The surface covered by the binder is formed mostly by helices of the target, with loop residues at its margin. It combines greasy and aromatic side chains with arginines, a few acidic groups and some exposed backbone. The target is a head-tail connector protein from Eubacteriales, possibly a single domain of it; proteins of this family help join the head and tail of phage particles. The binder is a 91-residue minibinder that meets this surface with two helices. All structures here were modelled, and whether a substitution helped, hurt or left binding alone was likewise a computed judgement, not a measurement.

Target sequence: MQLSEIKNFLKIDFDDDDEYLNLLIGVAKEYIIDALGKFNENRYKQKYLLLILIKDMYENREFIVKENANVRYIIRSIILQESFKGDSDECRKYE

Starting binder, the first reference: NSNEYIFKKIIKKIMKEYKSYFELFEKEFKKNDKEGRKKLKKKFERLMFKWLEEDIKEKIKLNGLDVSEEEFEKVLEKGKEKVRKKLAKYQ

Here is the predicted structure of the unmutated complex.
């Protein structure tokens, strides 16, 4: 996931927050890895999870996920669904 | 202790909110054979314990409570017992 893709998703057309956004990418990846064991960029749900996490942290200007119950439920339900899939994915060329 | 009533309310509210997560788990649990069910329970339990710790901390802060680390650990363990008890129904 490239910084330019994230800026496009967030509709950011300036560079002032690029270092902060790079930090948020790292934090969001770690959150997913803590929950799932790994980050699989080949799964659209995990890429979407990364984008939602970054968006939530960026809009709140904090590292703590917003206390909006709906956003938290969406994030956690995606994590549960991905956790239930297990580690059956090997790599992209297998598909 | 004066916080015990509030702690019971916090755990009760969290478990009510977790009802939807248990519904997602149950749906997936039913699709699996015996070995898959054991793995699902372990994965689900780990996530519930992780989120329980986060949510108890959050609700303590929102209620303006000053809670010792020892007190927090006791509350967390009571919450974990509730999760374990609910999960024990899935065999």

In the starting model, Y21, L24 and F25 on binder helix 1 and L40, F44, L47 and W51 on helix 2 supplied most of the packing, around target residues Y73, S77, I79, L80 and F84. Polar contacts surrounded them: binder K43 and R46 bonded to target backbone, while E54, D55 and E58 faced target arginines. Each candidate below was compared with the reference of its moment.

The first candidate carried L to I at position 24, in helix 1, where the leucine lay against target S77. By the model, it was about as likely to bind as the reference, which was kept. I24 still touched S77 and also reached L80. The two side chains are similar in size and greasiness, which probably explains the tie.

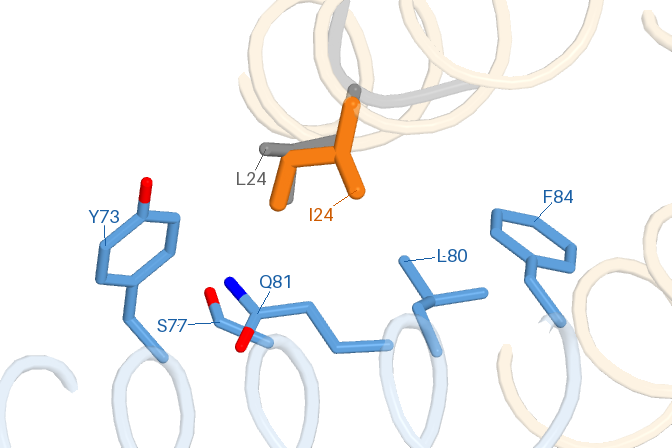
L24I on the binder, with the old side chain in gray, the new one in orange and target residues Y73, S77, L80, Q81 and F84 in blue. The close-ups each come from a single predicted structure, whose polar contacts are dashed; only those that persist from model to model count as bonds in the text.

Next came F to Y at position 44, in helix 2, where the phenylalanine packed against target L80 and F84. Predicted binding was essentially unchanged, and the reference stayed. Y44 kept its contact with L80 but no longer packed steadily on F84. Tyrosine retains the aromatic ring, which may be why the added hydroxyl was tolerated.

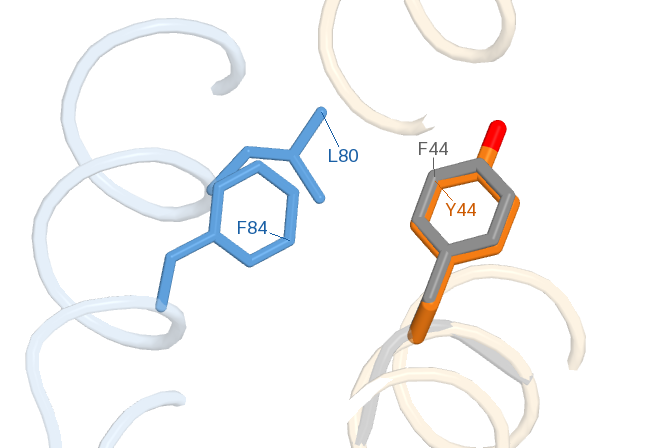
F44Y on the binder, beside target residues L80 and F84.

The substitution E to K at position 53 reversed a charge on helix 2, at a site with no lasting contact to the target. The candidate was predicted to bind as well as the reference, with no gain to carry forward. K53 found no steady partner either, so the indifference is likely a matter of distance from the interface.

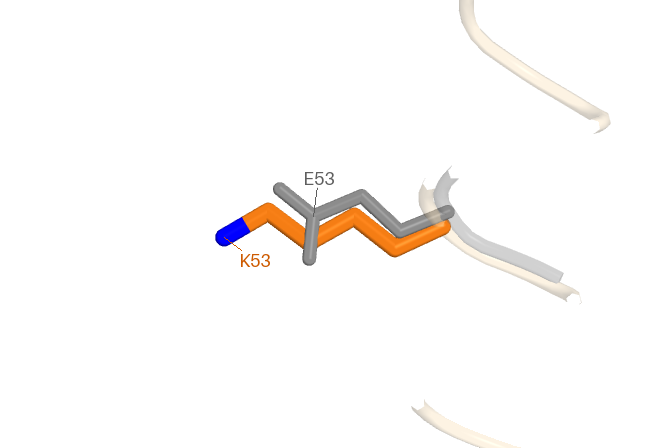
E53K on the binder, with no target residue close enough to be drawn.

K to L at position 43 removed a helix 2 lysine that had hydrogen-bonded to the backbone of target S83. The model saw no real difference in binding, and the reference was retained. L43 rested on target R92 instead, while neighboring F44 lost its packing on F84. New greasy contact may have offset the lost hydrogen bond.

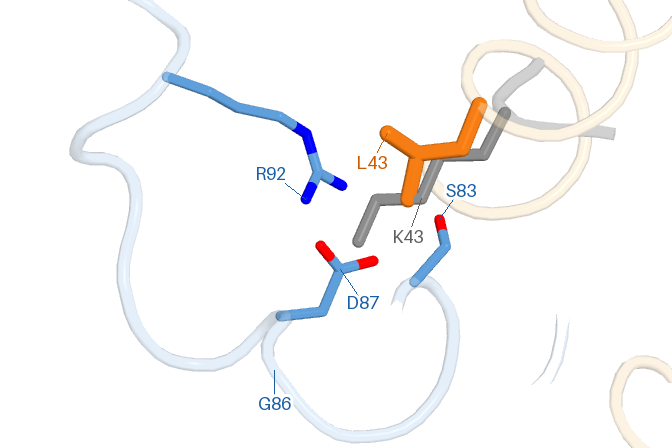
K43L on the binder, near target residues S83, G86, D87 and R92.

Position 44 was then changed from F to W, again replacing the ring that packed on target L80 and F84. This candidate was less likely to bind, by the model, and was dropped. W44 held on to L80 but not F84. Y44 had shown the same pattern without a penalty, so the lost contact alone is a poor explanation; the bulk of tryptophan is a likelier one.

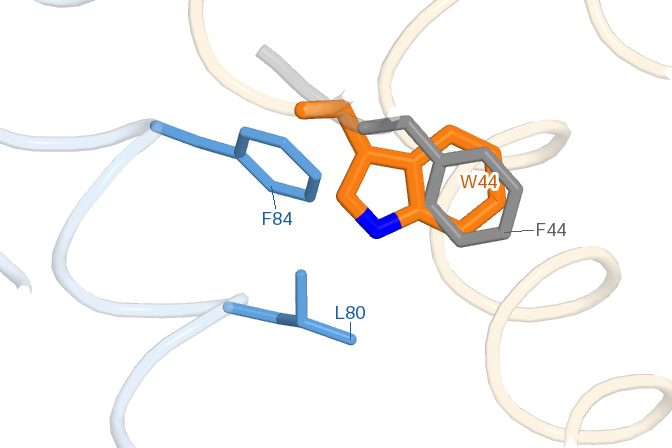
F44W on the binder, beside target residues L80 and F84.

In helix 1, E to L at position 28 replaced an acidic side chain lying against target F84. The substitution was predicted to weaken binding, so the reference stood. L28 still packed on F84, and L24 even gained contact with L80. The contacts therefore do not account for the decline.

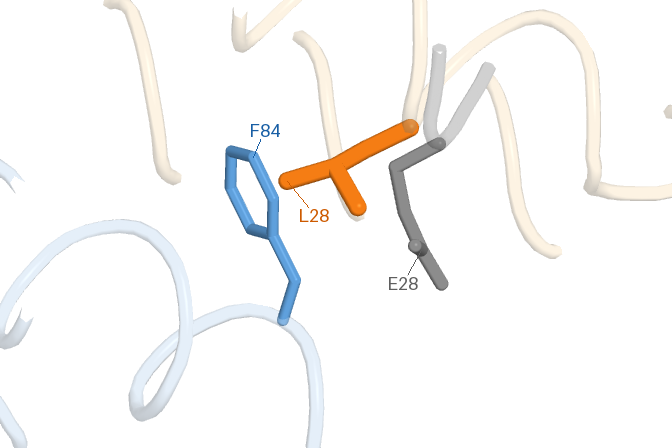
E28L on the binder, beside target residue F84.

W to H at position 51 altered a large helix 2 side chain that spanned target R76, I79 and L80. Predicted binding weakened greatly, and the candidate was set aside. H51 packed on R76 and hydrogen-bonded to it, but lost I79 and L80; binder L47 and M48 moved onto L80. A smaller, more polar ring probably could not replace the tryptophan's greasy coverage.

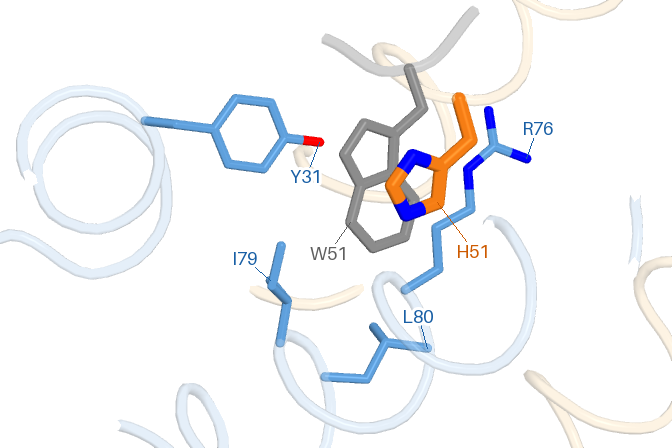
W51H on the binder, near target residues Y31, R76, I79 and L80.

At position 62, toward the end of helix 2, L to R replaced a leucine that only grazed target E67. The candidate matched the reference in predicted binding and did not displace it. R62 formed a salt bridge with E67, as opposite charges would allow, yet this brought no visible benefit. Perhaps a single charge pair at this lightly used site matters little.

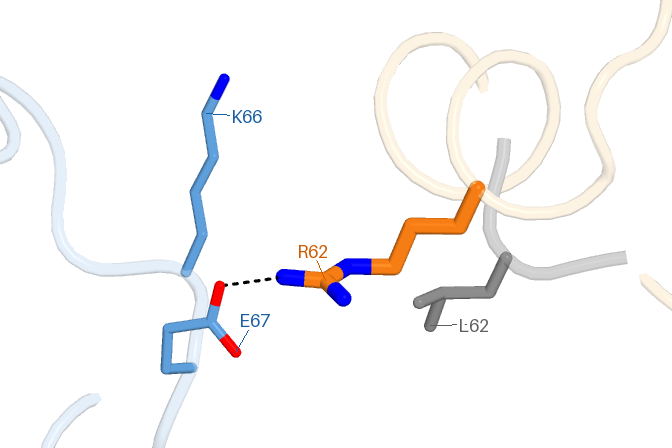
L62R on the binder, beside target residues K66 and E67.

The same leucine, with its slight contact to target E67, was next changed from L to K. Once more the model gave no preference, and the reference remained. K62 made no steady contact at all. That fits a position contributing little to the modelled interface.

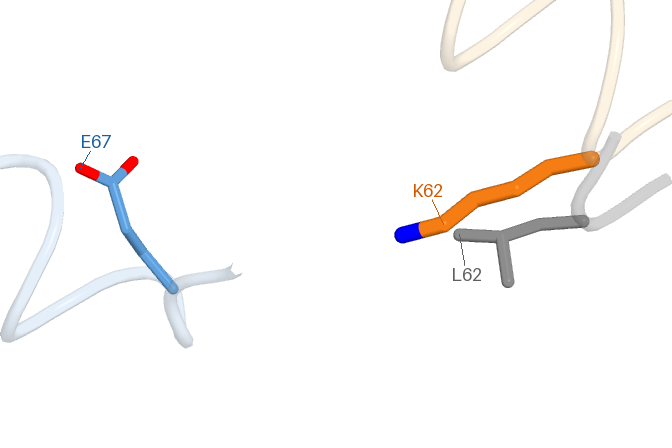
L62K on the binder, beside target residue E67.

L to W at position 40 enlarged a helix 2 side chain that packed on target F84. The larger residue was predicted to weaken binding, and the leucine was kept. W40 still packed on F84, so no contact was visibly lost. The extra bulk may have fitted poorly there, though the contacts do not show it directly.

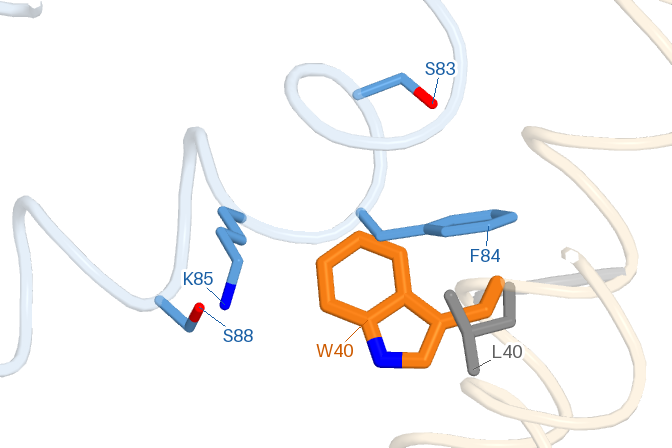
L40W on the binder, near target residues S83, F84, K85 and S88.

Position 58, on helix 2, went from E to N. The glutamate had a salt bridge with target R72 but also lay close to E67, another acidic residue. The candidate was more likely to bind, by the model, and became the new reference. N58 packed on K66 and hydrogen-bonded to its backbone. Elsewhere, binder E17 gained salt bridges with R72 and R76, and E54 a hydrogen bond to Y31. Relief from the repulsion at E67 is a plausible cause.

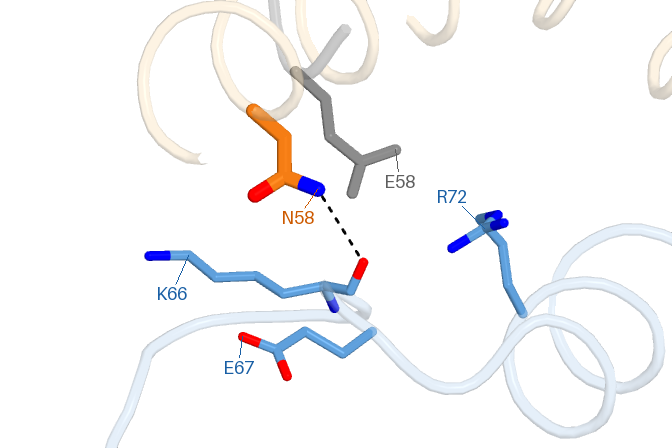
E58N on the binder, beside target residues K66, E67 and R72.

With N58 in place, E to L at position 54 removed a helix 2 side chain that bridged to target R76 and hydrogen-bonded to Y31. Predicted binding fell sharply, and the reference was unchanged. L54 had no steady contact. K50 gained a hydrogen bond to the backbone of D34, but R46 lost its bonds to the backbone of D34 and A35. Leucine cannot pair with an arginine, a likely part of the loss.

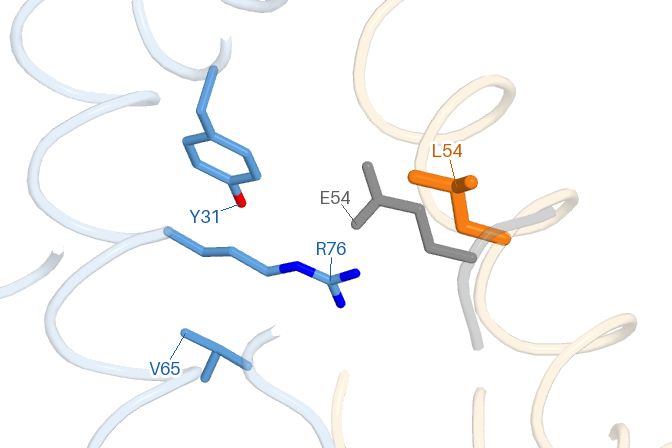
E54L on the binder, near target residues Y31, V65 and R76.

F to R at position 44 put a positive charge where the phenylalanine packed on target L80 and F84. The model predicted weaker binding, and F44 stayed. R44 kept only L80; nearby, K43 gained a salt bridge with D87 while R46 lost its bond to the backbone of D34. A charged side chain probably suits this greasy spot poorly.

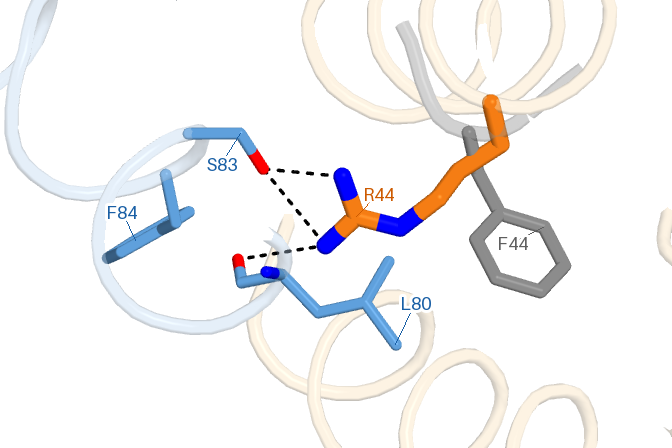
F44R on the binder, beside target residues L80, S83 and F84.

L to W at position 47 enlarged a helix 2 residue seated against target A35 and I79. This candidate, too, was judged less likely to bind than the reference, which held. W47 kept both contacts and added L80, and K43 bonded to the backbone of G86. However, E17 lost its salt bridges with R72 and R76, and R46 its bond to the D34 backbone. The larger ring may have disturbed these neighbors.

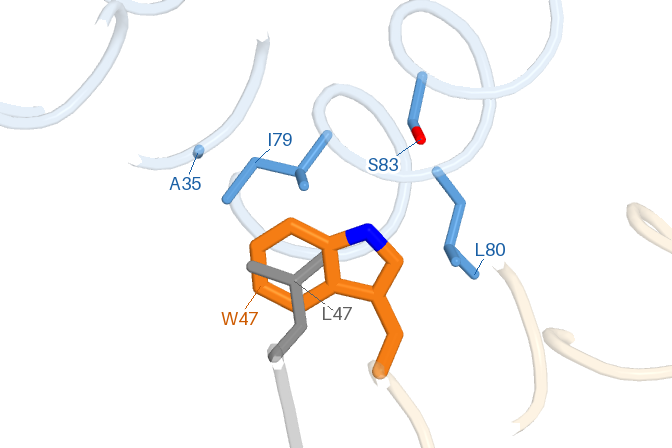
L47W on the binder, near target residues A35, I79, L80 and S83.

At position 50, K to F exchanged a helix 2 lysine that packed on target A35 for an aromatic ring. The substitution was predicted to strengthen binding, and the reference now carried F50 together with N58. F50 packed on Y31, D34 and A35. Wider contact by a greasy ring, partly against another aromatic residue, is the probable reason.

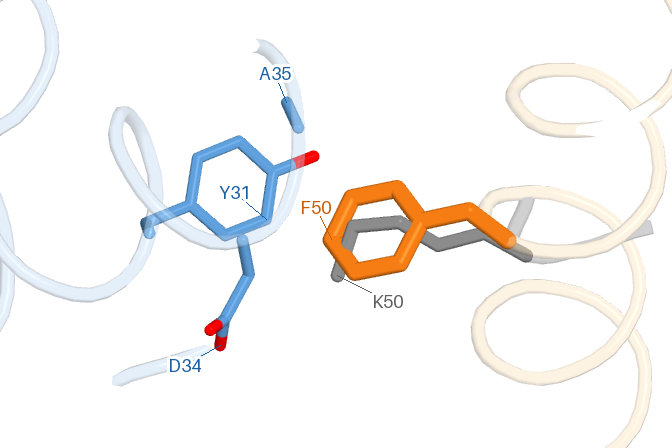
K50F on the binder, beside target residues Y31, D34 and A35.

Position 58 was revisited with N to R. In this reference, N58 only brushed target I64 and E67. The outcome was a tie in predicted binding, leaving N58 in place. R58 came close to R72, a like charge, without an evident penalty. Both residues lack the negative charge of the original glutamate, which may be what matters most here.

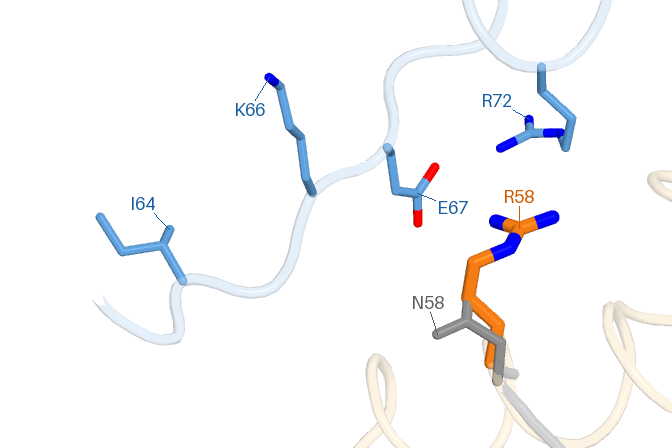
N58R on the binder, near target residues I64, K66, E67 and R72.

W to F at position 51 trimmed the ring that packed on target R76, I79 and L80 and hydrogen-bonded to Y31. Computed binding held level, so W51 was retained. F51 kept all three packing contacts and lost the hydrogen bond, while M48 gained contact with L80. The preserved greasy coverage probably compensated.

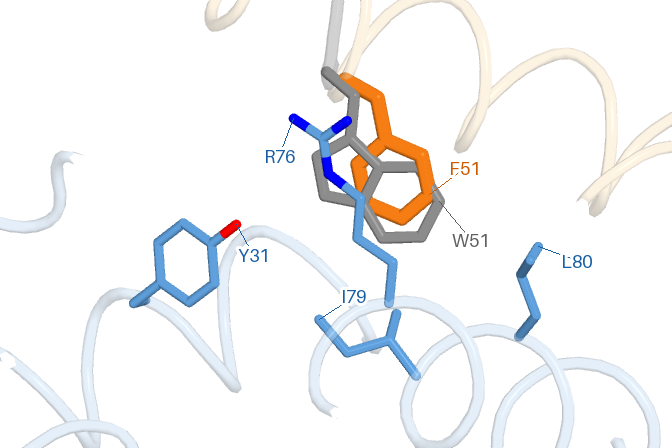
W51F on the binder, near target residues Y31, R76, I79 and L80.

The best design overall was therefore the starting binder with E58N and K50F, predicted to bind far better than the start.

Final binder: NSNEYIFKKIIKKIMKEYKSYFELFEKEFKKNDKEGRKKLKKKFERLMFFWLEEDIKNKIKLNGLDVSEEEFEKVLEKGKEKVRKKLAKYQ

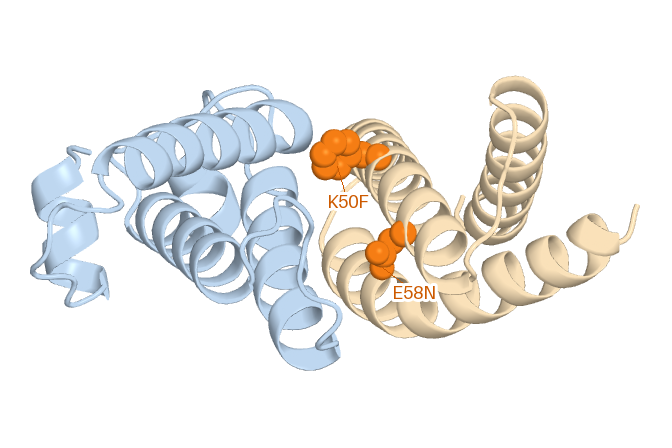
The whole final complex, with the target in pale blue, the binder in pale orange and the side chains that differ from the start as orange spheres.

The predictions favor a binder that lays a greasy strip along helix 2 and frames it with well-placed charges. Position 51 wants a large aromatic side chain over target R76, I79 and L80: W and F served equally, whereas H cost a great deal. Position 44 accepts F or Y, but not the bulkier W or the charged R. Leucine is preferred to tryptophan at 40 and 47, and position 24 takes either L or I. At position 50, a phenylalanine against Y31, D34 and A35 is favored over lysine.

Among the polar sites, E54 should stay acidic to face R76, since leucine there was strongly disfavored. E28 is also better kept than changed to leucine, for reasons the contacts leave open. Position 58 is better without a negative charge near E67; N and R were equivalent once F50 was present. Positions 43, 53 and 62 tolerated the changes tried and offer little leverage. What to avoid, then, is oversized rings in the leucine positions, polar or charged replacements within the greasy strip, and the loss of the acid that faces R76.